Nanobody mutations against an actinomycete response regulator

The target is a two-component system response regulator from Actinomycetes, possibly a single domain of it: MIRVLLADDEAMIRAGVAAILSADDDIEVVSEAGDGREAVEQARRTRPDVALVDIRMPRLGGLAAVEEIRGLLPGTGVIMLTTLRRGRLHRARPRR

The starting binder is a nanobody, numbered sequentially like the target: QVQLVESGGGLVQAGGSLRLSCAASGSISRFFAAGWYRQAPGKERELVAAIVINGRTIYADSVKGRFTISRDNAKNTVYLQMNSLKPEDTAVYYCNFYRLSGGDDYFEVDQYWGKGTPVTVSS

In silico complex, binder last:
């Protein structure tokens, strides 16, 4: 069972990605967060195996949240969500 | 490239109904979510309703019980039934779709947006 924290400030994206992940019996979404500060708090509380984190979140940006999570939980894998609109979006990800 | 075309907007008296449609030019079977946002002049765009790949729906508190979202995969179309309309529902309504695609060690959320359809609710 892979335990996942899902962090994204758009409820529609968060609900949709959670639905995709939950279709896999080996994956459980154990917590969700709507901003980067909440993501760090939920990561500390639930200690997930993987944090799936949106780059573009308010209050604490996704990259800053990832840095804090990696400092607190060095065994947690991090996967970045990037958002594209009719143009190219700049990608940024932590080393993993 | 997926192109989205909204229709069904217009002028309506308070208490009336409208049905918005958002037709995609290509298959929508790969989208994990579709929905409607609205933006009134001088306001930020806000989520109105969404439908997720598993059928779950999400509504803004201000429209619960009055608006219903649905989708027809065969027609590649998402609908918003708006009942009991109020002047505060006046806005430009935009449909959108989200698709998830993957890279090596990250995922991309692709967004597709319509051009918008104006809705005016008069007293």
């Amino acid at each position: 069972m892979i335990r996942v924290l899902l962090a994204d400030d758009e409820a529609m994206i968060r609900a949709g990605v959670a639905a995709i992940l939950s279709a896999d019996d080996d994956i459980e979404v154990v917590s969700e967060a709507g901003d980067g500060r909440e993501a760090v708090e939920q990561a500390r509380r639930t200690r997930p195996d993987v944090a799936l984190v949106d780059i573009r979140m308010p209050r604490l940006g996704g990259l800053a949240a990832v840095e804090e999570i990696r400092g607190l939980l060095p065994g947690t894998g991090v996967i970045m969500l990037t958002t594209l609109r009719r143009g190219r979006l700049h990608r940024a990800r932590p080393r993993r | 490239q997926v192109q989205l075309v909204e229709s069904g907007g217009g002028l309506v008296q308070a208490g009336g109904s409208l049905r918005l449609s958002c037709a995609a030019s290509g298959s929508i079977s790969r989208f994990f979510a579709a929905g409607w946002y609205r933006q009134a002049p001088g306001k930020e765009r806000e989520l109105v309703a969404a439908i997720v790949i598993n059928g779950r729906t999400i509504y803004a508190d201000s429209v619960k019980g009055r608006f219903t979202i649905s989708r027809d995969n065969a027609k590649n179309t998402v609908y918003l039934q708006m009942n009991s309309l109020k002047p505060e529902d006046t806005a430009v309504y935009y449909c959108n779709f989200y698709r998830l695609s993957g890279g090596d060690d990250y995922f991309e959320v692709d967004q597709y947006w319509g051009k918008g359809t104006p809705v005016t609710v008069s007293s």

All structures and outcomes here come from computational prediction, not measurement.

Trial 1. How does the starting binder fare with G to L at position 35 in CDR1 and V to M at position 109 in CDR3? Prediction: It ranks worse. G35 only grazes target M12, while V109 rests on target I13 and forms backbone hydrogen bonds with target T82 and L84. The variant cannot be placed reliably, and either larger side chain could be responsible.

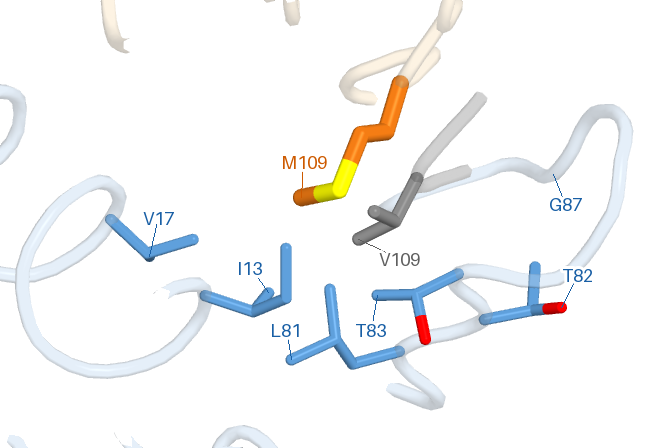
V to M at position 109 near target I13, L81 and T83, with the old side chain gray, the new one orange and target residues blue. Here and below, any dashes link polar atoms that lie close in one sampled model; some don't hold up in repeat predictions, and the text doesn't count them.

Trial 2. What follows from F to I at position 107 in CDR3? Prediction: The ranking is about the same, so the start remains the running best. Both side chains lie against target L52, I79 and L81, with backbone bonds to target M80 and T82. An aromatic ring seems optional on this hydrophobic strand surface.

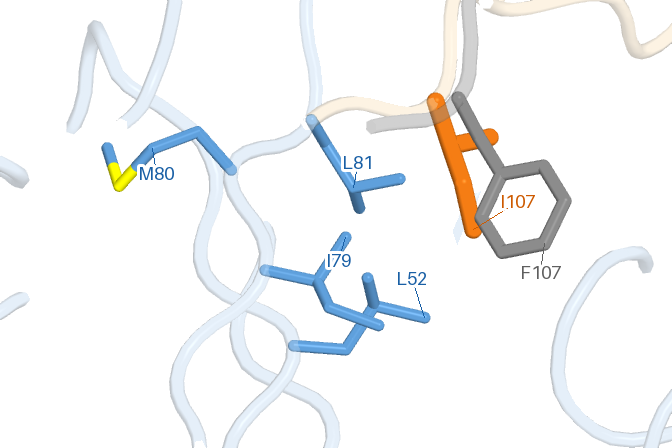
F to I at position 107, with target L52, I79, M80 and L81.

Trial 3. What about F to W at position 107? Prediction: This ranks better and becomes the running best. W107 keeps the backbone bonds and touches target L52 and I79, trading target L81 for L21 on the helix. The larger ring may span helix and strands more fully. Binder D105 also gains a backbone bond to target M80.

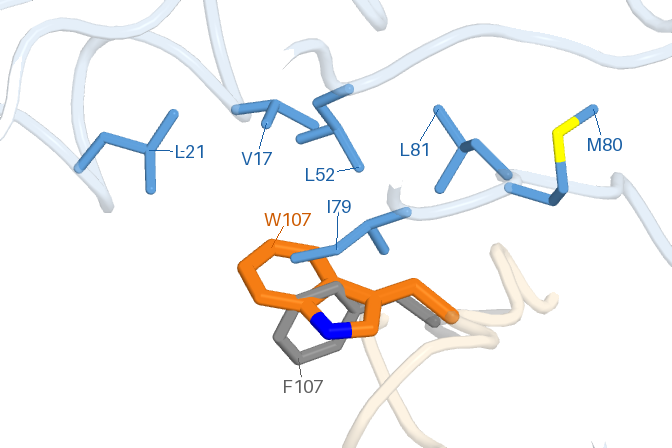
F to W at position 107, with target L21, L52, I79 and L81.

Trial 4. How do I to N at position 53 in CDR2 and R to I at position 99 in CDR3 compare? Prediction: The pair ranks far worse. I53 only brushes target A19 and I20, and R99 has no consistent partner. No dependable pose emerges, and those sparse contacts do not explain why.

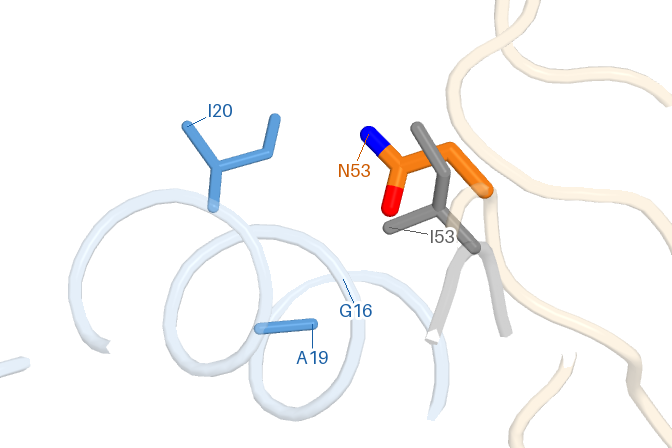
I to N at position 53, with target G16, A19 and I20.

Trial 5. What happens with L to V at position 100 in CDR3? Prediction: Binding is predicted to be weaker, and the mutation is dropped. L100 leans on target I20. Shorter, beta-branched valine may reach poorly or disturb the loop, but the variant's pose is too uncertain to tell.

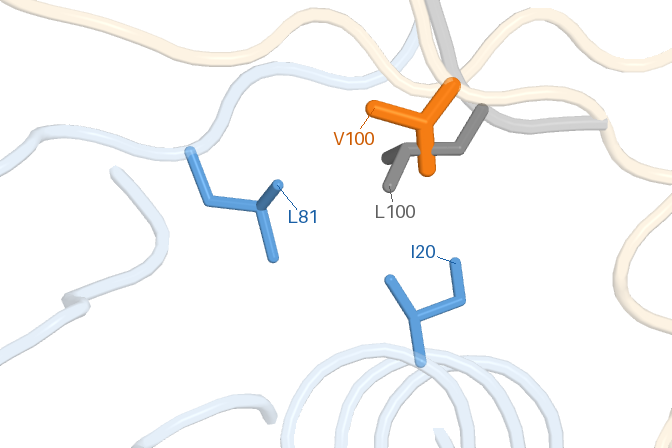
L to V at position 100, with target I20 and L81.

Trial 6. Where does Q to A at position 111 in CDR3 land? Prediction: It ranks better and is carried forward. Alanine gives up glutamine's packing against target T83, L84 and R85 but retains the backbone bonds to target L84 and R86. Binder Y98 also loses its hydrogen bond to target E10. The backbone appears to matter most here, though the contacts leave the gain unexplained.

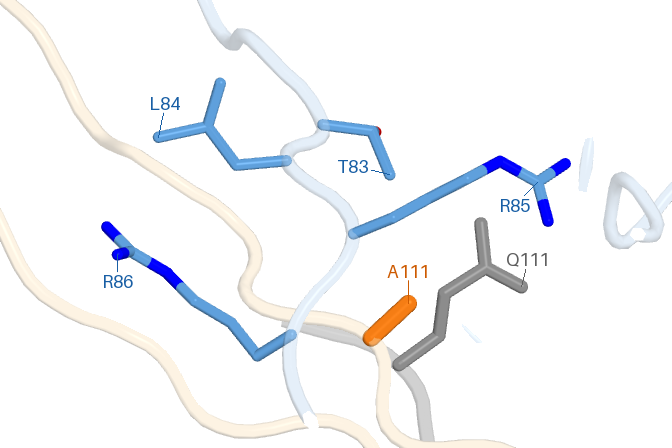
Q to A at position 111, with target T83, L84, R85 and R86.

Trial 7. What does N to S at position 54 in CDR2 do? Prediction: The ranking hardly moves, and N54 stays. Asparagine sits against target A19, which serine scarcely reaches, while binder E108 gains a salt bridge to target R93. These shifts may be minor or may cancel.

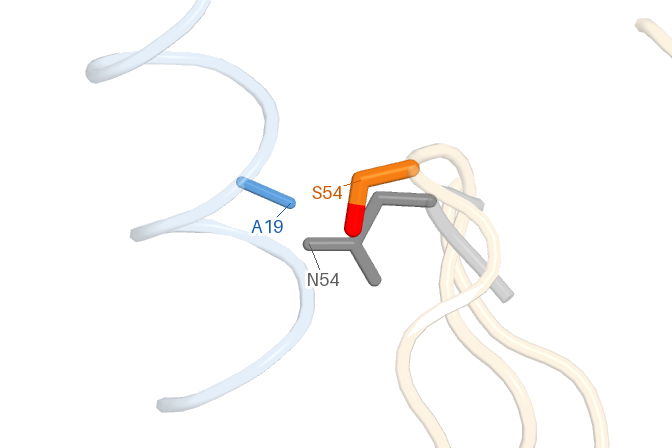
N to S at position 54, with target A19.

Trial 8. How does G to R at position 35 fare? Prediction: It ranks far worse than the running best. Glycine lies just within reach of target M12, and the arginine variant has no trustworthy pose. A long, charged side chain probably finds no room there.

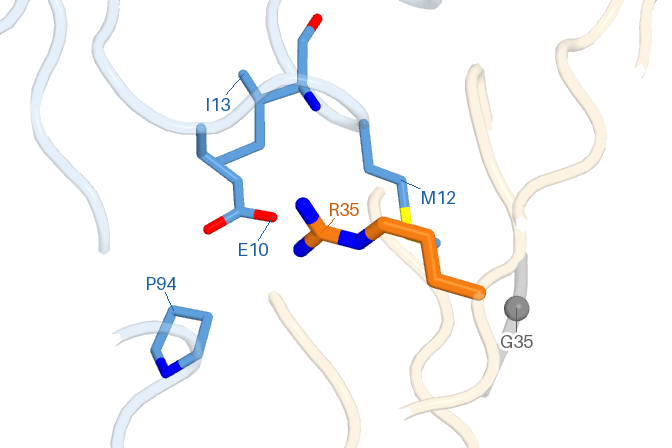
G to R at position 35, laid onto the earlier design's pose, with target E10, M12 and I13.

Trial 9. What comes of D to H at position 110 in CDR3? Prediction: The design is predicted to bind more tightly and becomes the running best. Aspartate's salt bridge to target R86 gives way to a hydrogen bond, with packing preserved, and binder Y106 now meets target T82. Histidine may suit arginine by offering both a flat ring and a hydrogen-bond acceptor.

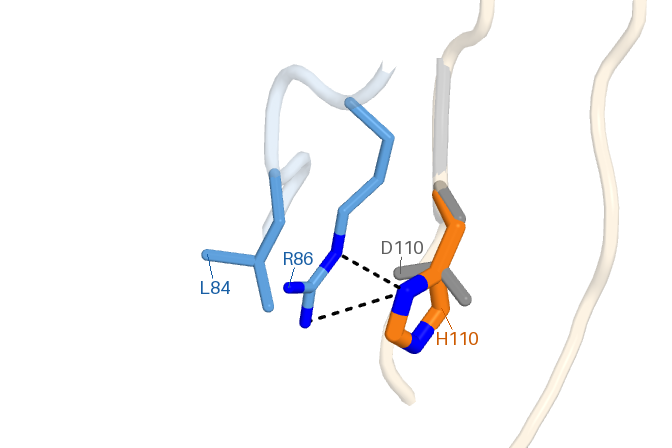
D to H at position 110, with target L84 and R86.

Trial 10. In CDR3, what is the combined effect of D to I at position 104, H to Y at position 110 and A to Q at position 111? Prediction: Together they rank far worse. Either residue at 104 merely skims target I79. Y110 lies against target L84 in place of R86, Q111 regains target T83, and binder R45 comes near the like-charged target R85. Undoing the earlier gains at 110 and 111 plausibly hurts, but no mutation is isolated.

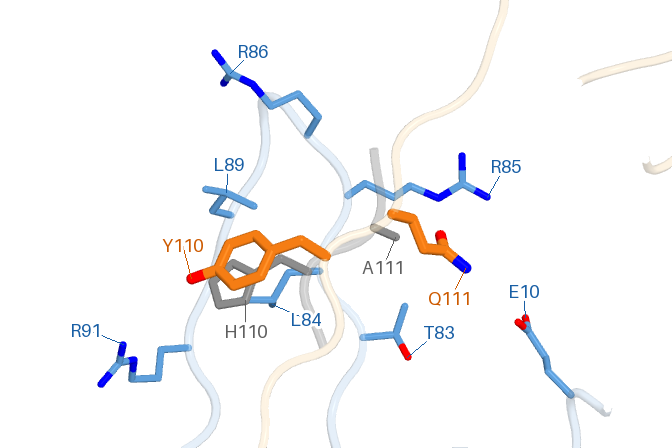
A to Q at position 111 and H to Y at position 110, with target T83, L84, R85 and R86.

Trial 11. What about Y to L at position 106 with E to T at position 108, both in CDR3? Prediction: The pair ranks better, and both are kept. L106 adds target M80 to tyrosine's contact with target T82, while T108 touches target T82 and L84 as glutamate did. Compact, uncharged side chains may suit this strand, although the credit cannot be divided.

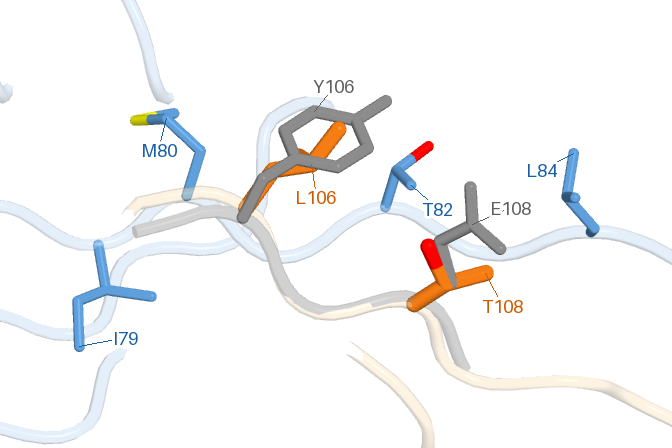
Y to L at position 106 and E to T at position 108, with target M80, T82 and L84.

Trial 12. How do A to L at position 34 in CDR1, with Y to N at position 98 and D to G at position 105 in CDR3, compare? Prediction: They rank better, giving a new running best. Position 34 still only grazes target M12, and G105 preserves the backbone bond to target M80. N98 keeps target I13 but releases M12, which binder Y37 now meets. Binder I53 and I58 gain target A19 and A15, respectively. The helix may settle more snugly, but the mutations are only tested together.

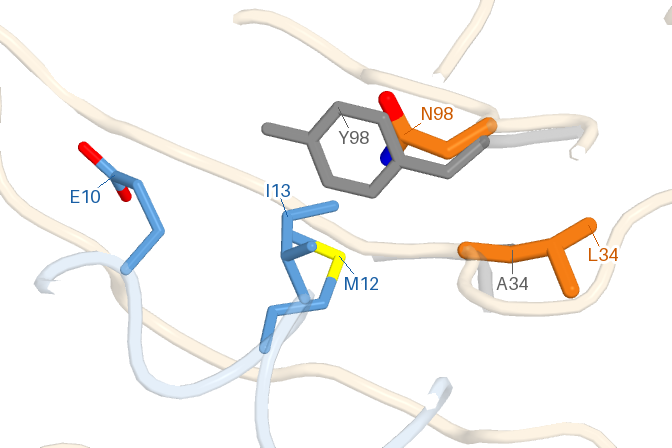
Y to N at position 98 and A to L at position 34, with target E10, M12 and I13.

Trial 13. What results from L to M at position 34 and W to T at position 107? Prediction: This variant ranks worse and is set aside. Position 34 stays marginal to target M12. T107 holds the backbone bonds and touches target L81, but loses target L21, L52 and I79. That lost hydrophobic cover is the likelier cause, though it is not isolated.

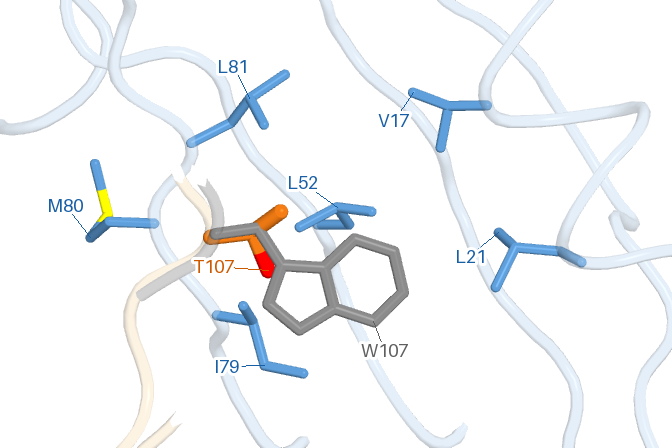
W to T at position 107, with target L21, L52, I79 and L81.

Trial 14. How does L to E at position 34 fare? Prediction: It ranks about level with the running best, which keeps L34. Neither residue does more than brush target M12, which may be why even a charge is tolerated.

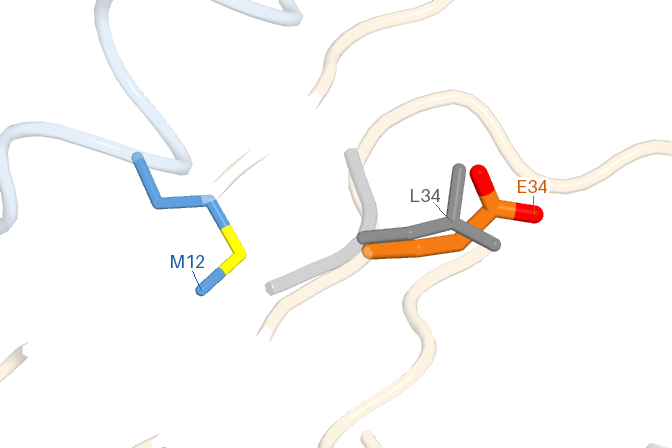
L to E at position 34, with target M12.

Trial 15. What does F to V at position 32 in CDR1 do? Prediction: Weaker binding is predicted, so F32 stays. Valine still meets target G16, V17 and I20 but loses I13, and binder I53 and I58 switch partners. The ring probably covers this helix face more completely.

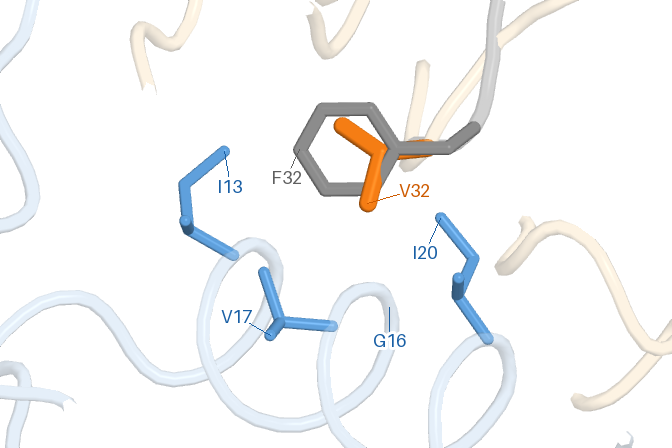
F to V at position 32, with target I13, G16, V17 and I20.

Trial 16. What follows from G to T at position 35? Prediction: It ranks far worse. Threonine, like glycine, hardly contacts target M12, but binder Y37 loses its hydrogen bond to target E10 and binder I58 leaves target A15. Since every replacement tried here fares poorly, tight space or a backbone preference for glycine seems likely.

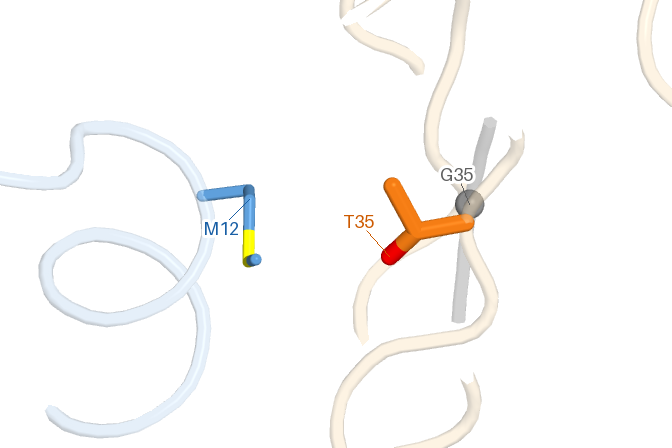
G to T at position 35, with target M12.

The overall best is the design from trial 12, which ranks far better than the start and has a confidently predicted interface: QVQLVESGGGLVQAGGSLRLSCAASGSISRFFALGWYRQAPGKERELVAAIVINGRTIYADSVKGRFTISRDNAKNTVYLQMNSLKPEDTAVYYCNFNRLSGGDGLWTVHAYWGKGTPVTVSS

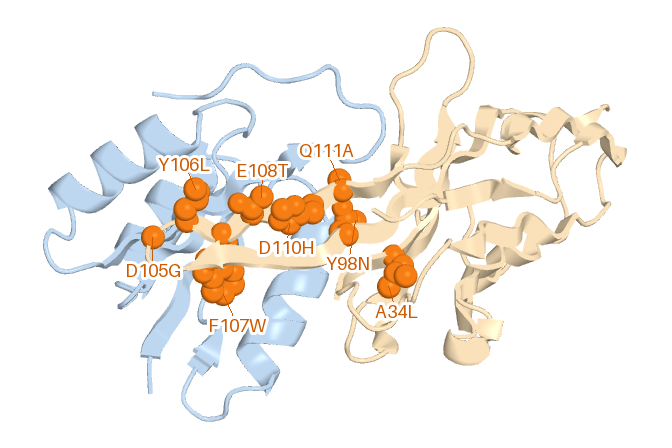
The final complex, with the target pale blue, the binder pale orange and side chains that differ from the start as orange spheres.

The predictions favor a binder whose CDR3 backbone, at positions 105, 107, 109 and 111, hydrogen-bonds along the target from M80 to R86. They favor a large hydrophobic residue at binder 107, tryptophan being the best tried, with histidine at 110 against target R86 and a small alanine at 111. Binder L106 with T108, and N98 with G105 and L34, are supported only as groups.

On the target helix, the predictions favor nonpolar cover: binder F32 across target I13 to I20, and binder A33, Y37, L47 and A50 around target M12. Binder positions 34 and 54 look tolerant. They disfavor replacing binder G35, shrinking F32 or L100, changing I53 and R99 together as tried, and probably placing a small polar residue at 107.